# Tuning a minibinder against an ArsR family regulator

The target is an ArsR family transcriptional regulator from Lentisphaeria. Its binding site spans helices and a neighboring strand and loops, mixing arginines with some nonpolar surface.

Target sequence: MLEKIIGSQSRAEIFRKLFTKDAPTFYLRKLAREAGFSAPVIHRELRNLLDLGLVHQNTDGNRINFSANRKHPLFPVICKLVEKTVHLEQ

Starting 94-residue minibinder: MIEELYKAILDVIAEMKKAGGDTTEIDKVKDKLVKLGGKVIGDDELIAKRRDELDNIIDELFAATPDSLPGADELFELMDAFMNAVKEVAEENQ

Backbone model:
């Protein structure tokens, strides 16, 4: 359902992983593994979300990490969309 | 397989530079990759031990490579293949 609303399976999986109330962080290859896509696919999608300001990139020690931008006006909206698509009938 | 993919990554970066691409940020990360690669490529035990360092350098190389730069798509695919091969070796040596 979420991927049909958004028009992208990879973006939908990134939203499912990042756009939660806990706003977890992932490095590129961990996010790719958990989303079920190759690193180049996830990289390009993350670049798009960074450009939109929906995702942040941070360096924690020697590791580049990604998380949802919790201050973005759309953050609570996207979190709710993700949450509600778990309960929708398709 | 790992050594061949490692060399292919370096070759693609060199071809991007020859083609006139701005590889300034790529070159900084490539220097880190070569430094670690010189120590570990050819030794599966060392590759497994330092897998997290290799993975981190490859993540940096993704970040340093503009998507629009000619050759970027090929570089991204080689980097992913390289780290998949590293992962397989690391799992066999655990």

Every structure and binding effect here is a computational prediction, and none has been measured.

In the starting model, binder F62 and F76 cover a patch formed by target L28, A39, P40 and H43, while acidic binder residues face target R29, R44, R47 and R63. Mutations always refer to the binder. Each candidate is built from and compared with the reference, meaning the best design so far.

## 1. D52->R, P66->E, D73->I

This variant is predicted to bind less avidly than the reference, which is the starting design. D52 and P66 only graze the target, but D73 on helix 4 forms a salt bridge with target R44, which isoleucine cannot do. R52 may also repel target R63. The model finds no reliable pose, so both explanations are inferences.

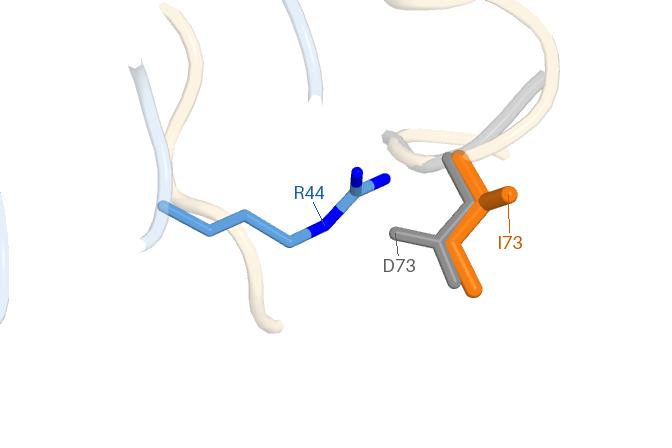
D73->I laid onto the reference pose near target R44, with the old side chain gray, the new one orange and the target's residues blue. These views use one predicted model apiece and draw its polar contacts as dashes; the discussion ignores those that don't recur across predictions.

## 2. N56->Y, F62->D, F76->H

These mutations yield a binder predicted to grip less firmly than the reference. N56 normally hydrogen-bonds to the backbone of target N62, and both phenylalanines rest against target P40 and H43. The variant cannot be placed with confidence, plausibly because charged or polar replacements suit that patch poorly.

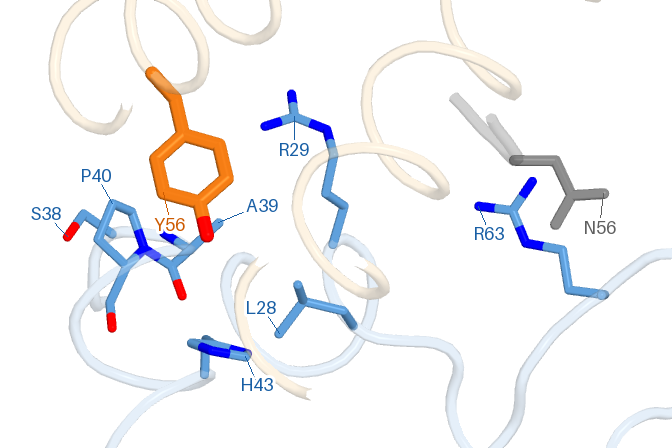
N56->Y laid onto the reference pose, with target L28, R29, P40, H43 and R63.

## 3. D59->E, T65->I, D67->P

Relative to the reference, this set weakens the predicted association. D59 originally pairs with target R63, T65 brushes target R47, and D67 hydrogen-bonds to target H43 while leaning on R47. Proline cannot supply that side-chain bond and restricts the loop, though without a dependable pose the cause stays open.

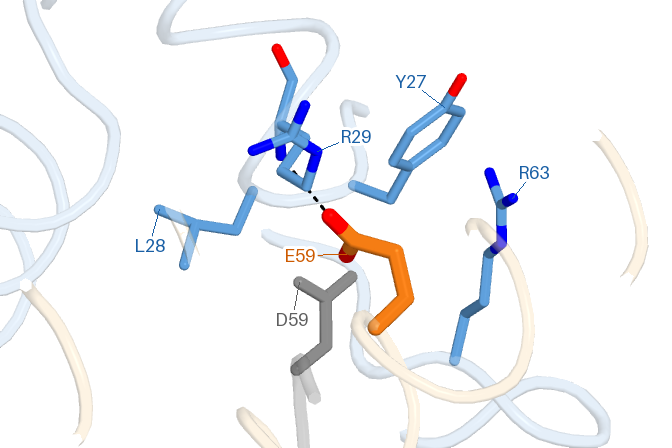
D59->E with target Y27, L28, R29 and R63.

## 4. D55->V, D59->Y, N84->E

The variant is expected to bind less avidly than the reference. It gives up the salt bridges from D55 to target R29 and R63 and from D59 to R63, and it replaces N84, a hydrogen-bond partner of R29. No clear pose emerges, but the acid added at 84 apparently cannot compensate.

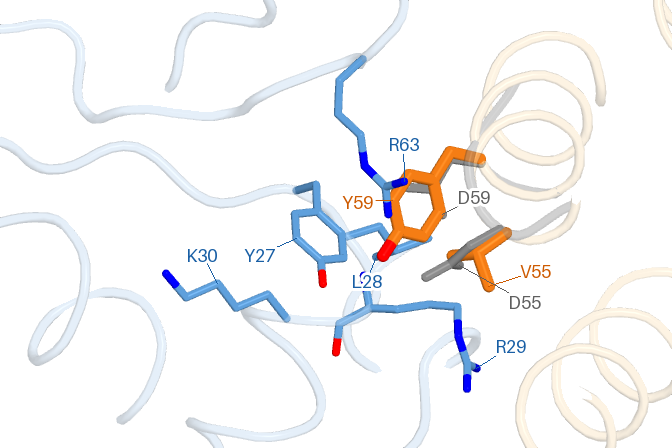
D59->Y and D55->V laid onto the reference pose, with target Y27, L28, R29, K30 and R63.

## 5. D59->E, D67->P, D73->E

The resulting binder has a looser computed grip than the reference. The glutamates keep the charges that paired with target R63 and R44, while proline again removes the side chain bonded to target H43. The pose is uncertain, and because D59->E and D67->P also travel together in candidate 3, their effects cannot be separated.

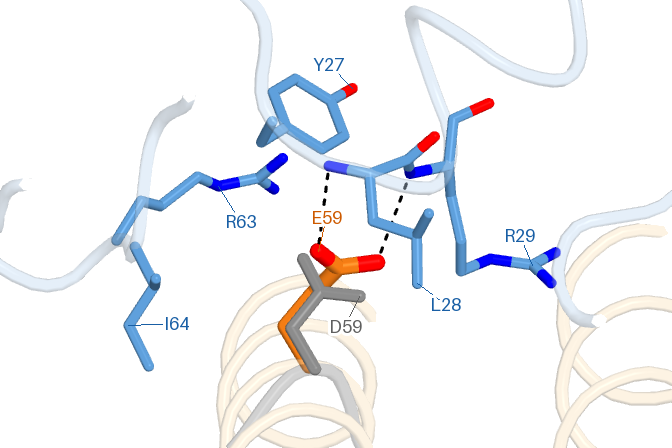
D59->E with target Y27, L28, R29, R63 and I64.

## 6. D55->E

Relative to the reference, D55->E strengthens the predicted association. On helix 3, D55 bridges to target R29 and R63. E55 keeps its salt bridge and packing with R29, lets go of R63, and adds packing against target Y27. The extra methylene probably offers useful reach at the same charge. This candidate becomes the reference.

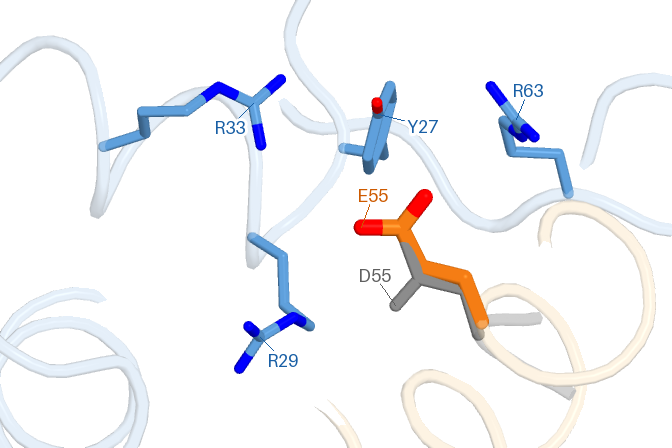
D55->E with target Y27, R29, R33 and R63.

## 7. E60->Q, T65->I, K87->D

This variant is predicted to bind far more avidly than the reference. Q60 settles against target I64, which E60 only skimmed, and the backbone of I65 hydrogen-bonds to target R47. On helix 4, K87 had no steady partner, whereas D87 forms a salt bridge with target R29.

Swapping a positive charge for a negative one beside an arginine is an attractive explanation, although the mutations arrive together. The gain comes despite binder D80 losing its bridge to R29 and binder R51 approaching that same arginine. All three mutations carry forward.

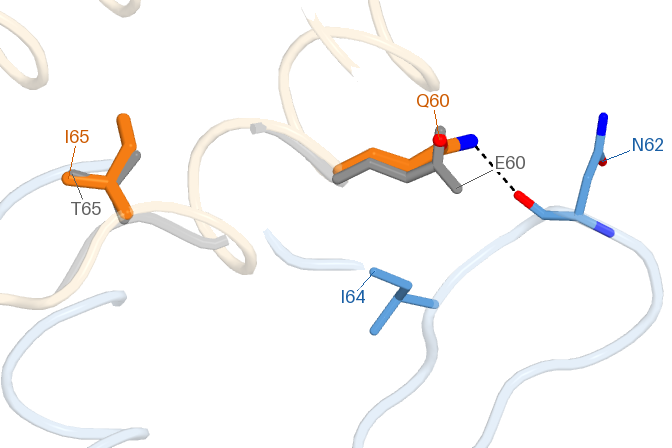
E60->Q and T65->I with target N62 and I64.

## 8. N56->G, D59->E, I65->T

These mutations yield a binder modelled to grip more firmly than the reference. Glycine gives up the hydrogen bond from N56 to the backbone of target N62. Position 59, only loosely engaged in the reference, now bridges to target R63 and hydrogen-bonds to the backbone of target I64. Removing the side chain one helical turn away may give E59 room.

T65 keeps the backbone bond to target R47, so that contact does not need isoleucine. Binder D80 regains target R29, while E55 loses target Y27 and R33. This is the new reference.

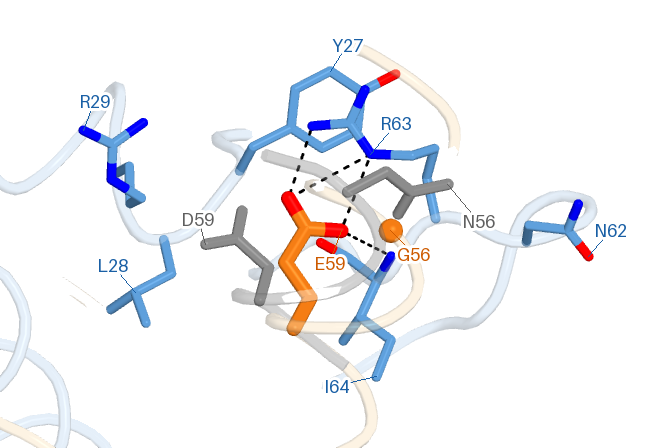
D59->E and N56->G with target Y27, L28, R29, N62, R63 and I64.

## 9. D67->E, M83->S, D87->K

This combination greatly weakens the predicted association. In the reference, D67 engages target H43 and R47, M83 lies against target R29, and D87 pairs with R29. The variant has no trustworthy pose, but less packing and a reversed charge beside R29 could both hurt.

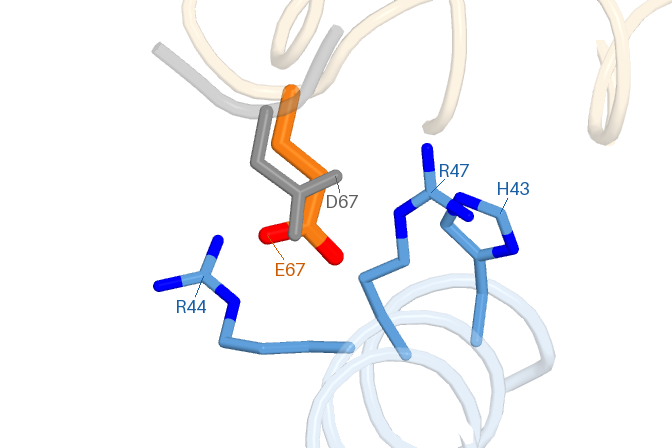
D67->E with target H43, R44 and R47.

## 10. E59->Y, F62->Y, E77->Q

The variant is expected to bind much less avidly than the reference. It removes the charge pairing E59 with target R63, adds a hydroxyl to the ring against target L28 and H43, and neutralizes E77 beside target P40. With no convincing pose, the blame cannot be divided.

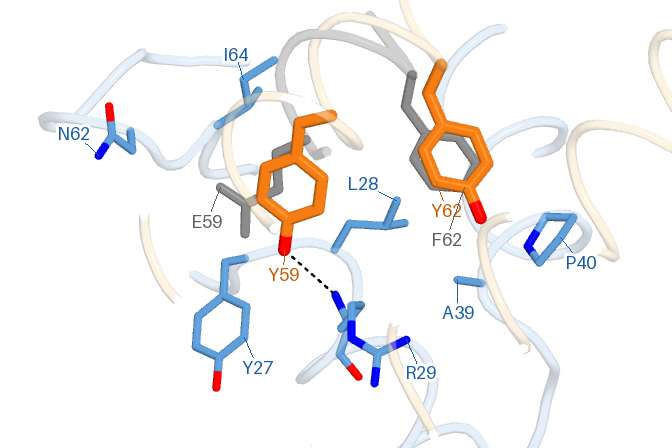
E59->Y and F62->Y with target Y27, L28, R29, A39, P40, N62 and I64.

## 11. F62->W

F62->W yields a binder predicted to grip far less firmly than the reference. Tryptophan keeps the contacts with target L28, H43 and R47 and adds target A39 and P40, but binder D67 loses its hydrogen bond to H43. The larger ring may disturb the neighboring loop. Touching more of the target does not guarantee a better fit.

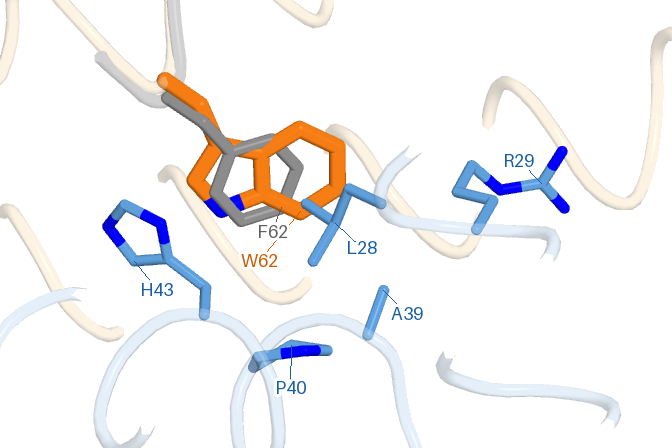
F62->W with target L28, R29, A39, P40 and H43.

## 12. E59->G, E77->R, D87->S

Relative to the reference, these mutations sharply weaken the computed association. They remove the acids paired with target R63 and R29 and put an arginine beside target P40. The pose is unresolved, but losing so much negative charge probably suits this basic site poorly.

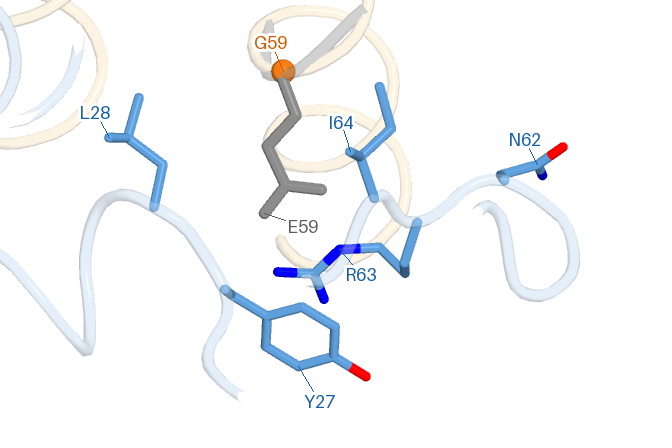
E59->G laid onto the reference pose, with target Y27, L28, N62, R63 and I64.

## 13. D87->Y

The D87->Y variant is predicted to bind far less avidly than the reference. A salt bridge with target R29 gives way to glancing contact with target Y27, R29 and R33. Binder R51 no longer sits close to the target's arginines, yet that relief does not compensate. This single mutation supports a real role for the acid at 87.

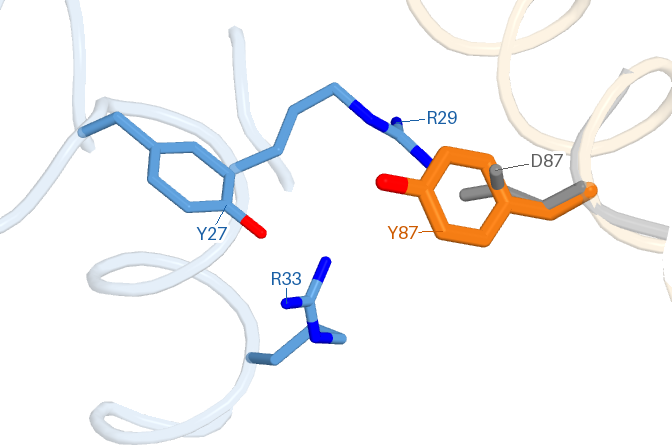
D87->Y with target Y27, R29 and R33.

## 14. A19->N, G56->N, T65->I

This set yields a weaker modelled grip than the reference. Position 19 on helix 1 has no steady target contact either way, and I65 keeps the backbone bond to target R47. N56 rests on target N62, but E59 loses its bonds to target R63 and I64. That loss seems to outweigh the new contacts from E55 to target Y27 and R33.

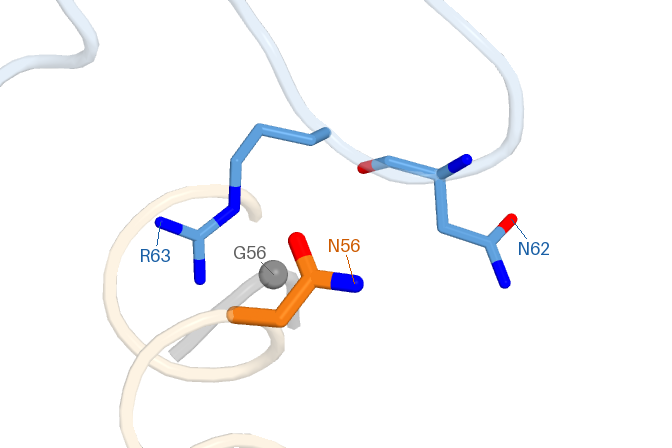
G56->N with target N62 and R63.

## 15. F62->Q

Relative to the reference, F62->Q greatly weakens the predicted association. The phenyl ring lies against target L28 and H43, and a flexible, polar glutamine presumably cannot replace that flat, nonpolar surface. The model no longer settles on a pose.

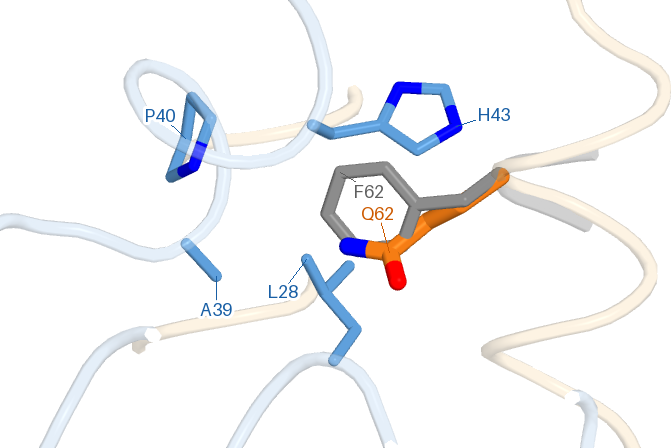
F62->Q with target L28, A39, P40 and H43.

## 16. V34->I, G56->N, T65->I

This variant is expected to bind less avidly than the reference. Position 34 on helix 2 makes no steady target contact, and I65 only grazes target R47. N56 recovers its hydrogen bond to the backbone of target N62, but E59 again loses target R63 and I64, as in candidate 14.

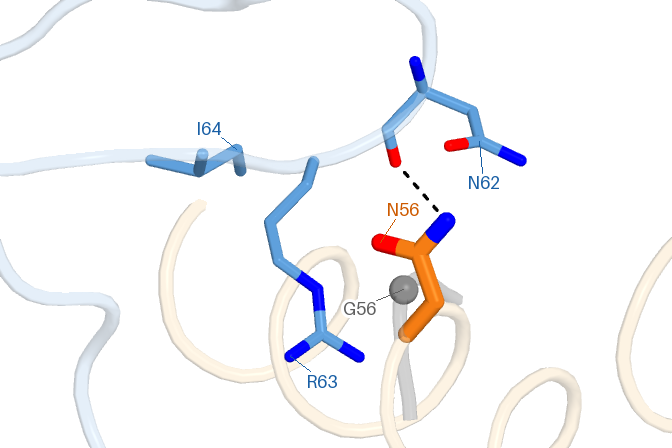
G56->N with target N62, R63 and I64.

## 17. F62->Y, D67->Q, F76->M

These mutations yield a binder predicted to grip much less firmly than the reference. Y62 and M76 still cover target P40 and H43. Q67 bonds to the backbone of target R44 but lacks the aspartate's bond to H43 and salt bridge with target R47. The backbone bonds from positions 62 and 65 to R47 also disappear, as does the D80 bridge to target R29. Covering the patch seems insufficient without the surrounding polar contacts.

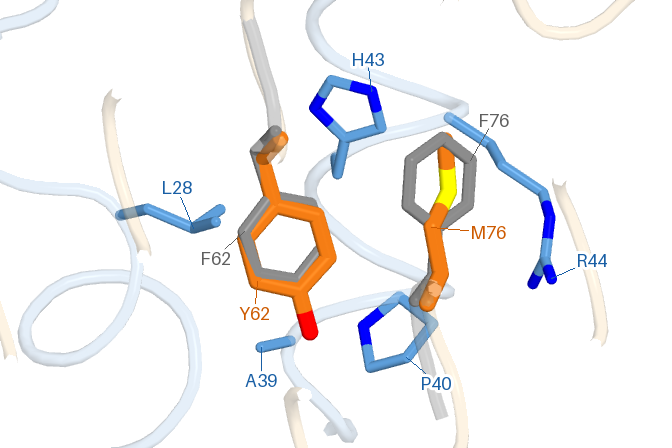
F62->Y and F76->M with target L28, A39, P40, H43 and R44.

## 18. G56->N

On its own, G56->N weakens the predicted association. Asparagine bonds to the backbone of target N62, which glycine hardly contacts. However, E59 trades target R63 and I64 for target L28 and the R29 backbone, and D80 loses its bridge to R29. This mutation could therefore account for candidates 14 and 16, and glycine probably helps by letting E59 take up better contacts.

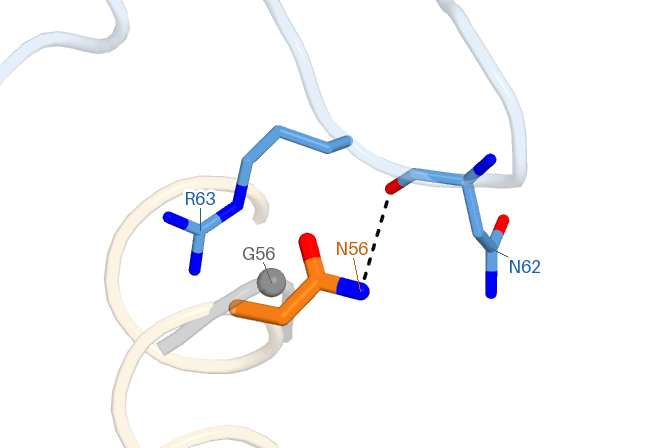
G56->N with target N62 and R63.

## 19. D67->E

The D67->E variant is expected to bind less avidly than the reference. E67 still leans on target R47 but loses both the salt bridge with it and the hydrogen bond to target H43. The backbone bond from T65 to R47 goes too. Since the charge is unchanged, the loop appears to need aspartate's shorter reach.

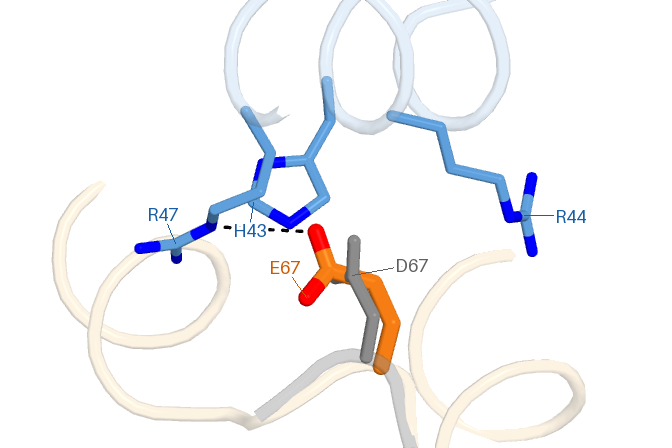
D67->E with target H43, R44 and R47.

## What this target wants from a binder

Candidate 8 is the best overall, with a confidently modelled interface and far better predicted binding than the start. Its net mutations are D55->E, N56->G, D59->E, E60->Q and K87->D.

Final sequence: MIEELYKAILDVIAEMKKAGGDTTEIDKVKDKLVKLGGKVIGDDELIAKRRDELEGIIEQLFAATPDSLPGADELFELMDAFMNAVDEVAEENQ

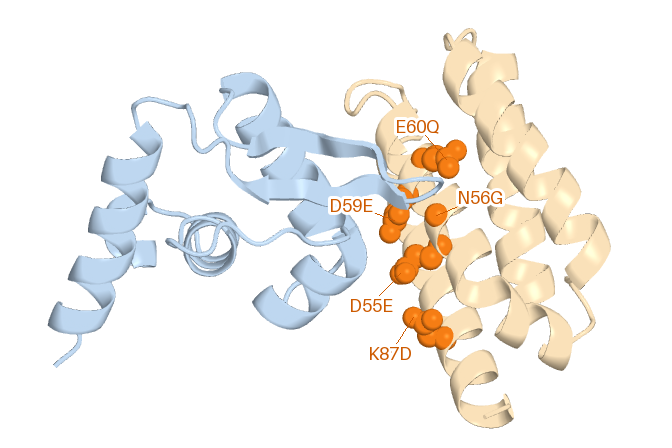
The whole final complex, with the target pale blue, the binder pale orange and the side chains that differ from the start as orange spheres.

The predictions favor an aromatic center ringed by acids. Binder F62 and F76 cover target L28, P40 and H43. Phenylalanine fares best among the residues tried at 62, while F76 is only ever changed alongside other positions.

Around that center, binder E55, D80 and D87 pair with target R29, supported by binder M83 and N84. E55 and E59 reach target R63, D73 meets target R44, and D67 holds target H43 and R47. Length matters as well as charge, with glutamate preferred at 55 and aspartate at 67. Glutamate at 59 is favored in the company of glycine at 56, with Q60 bonding to the backbone of target N62.

The predictions argue against a bulkier or polar residue at 62, asparagine at 56 beside E59, replacing D67, and stripping acids that face the target's arginines, particularly D87.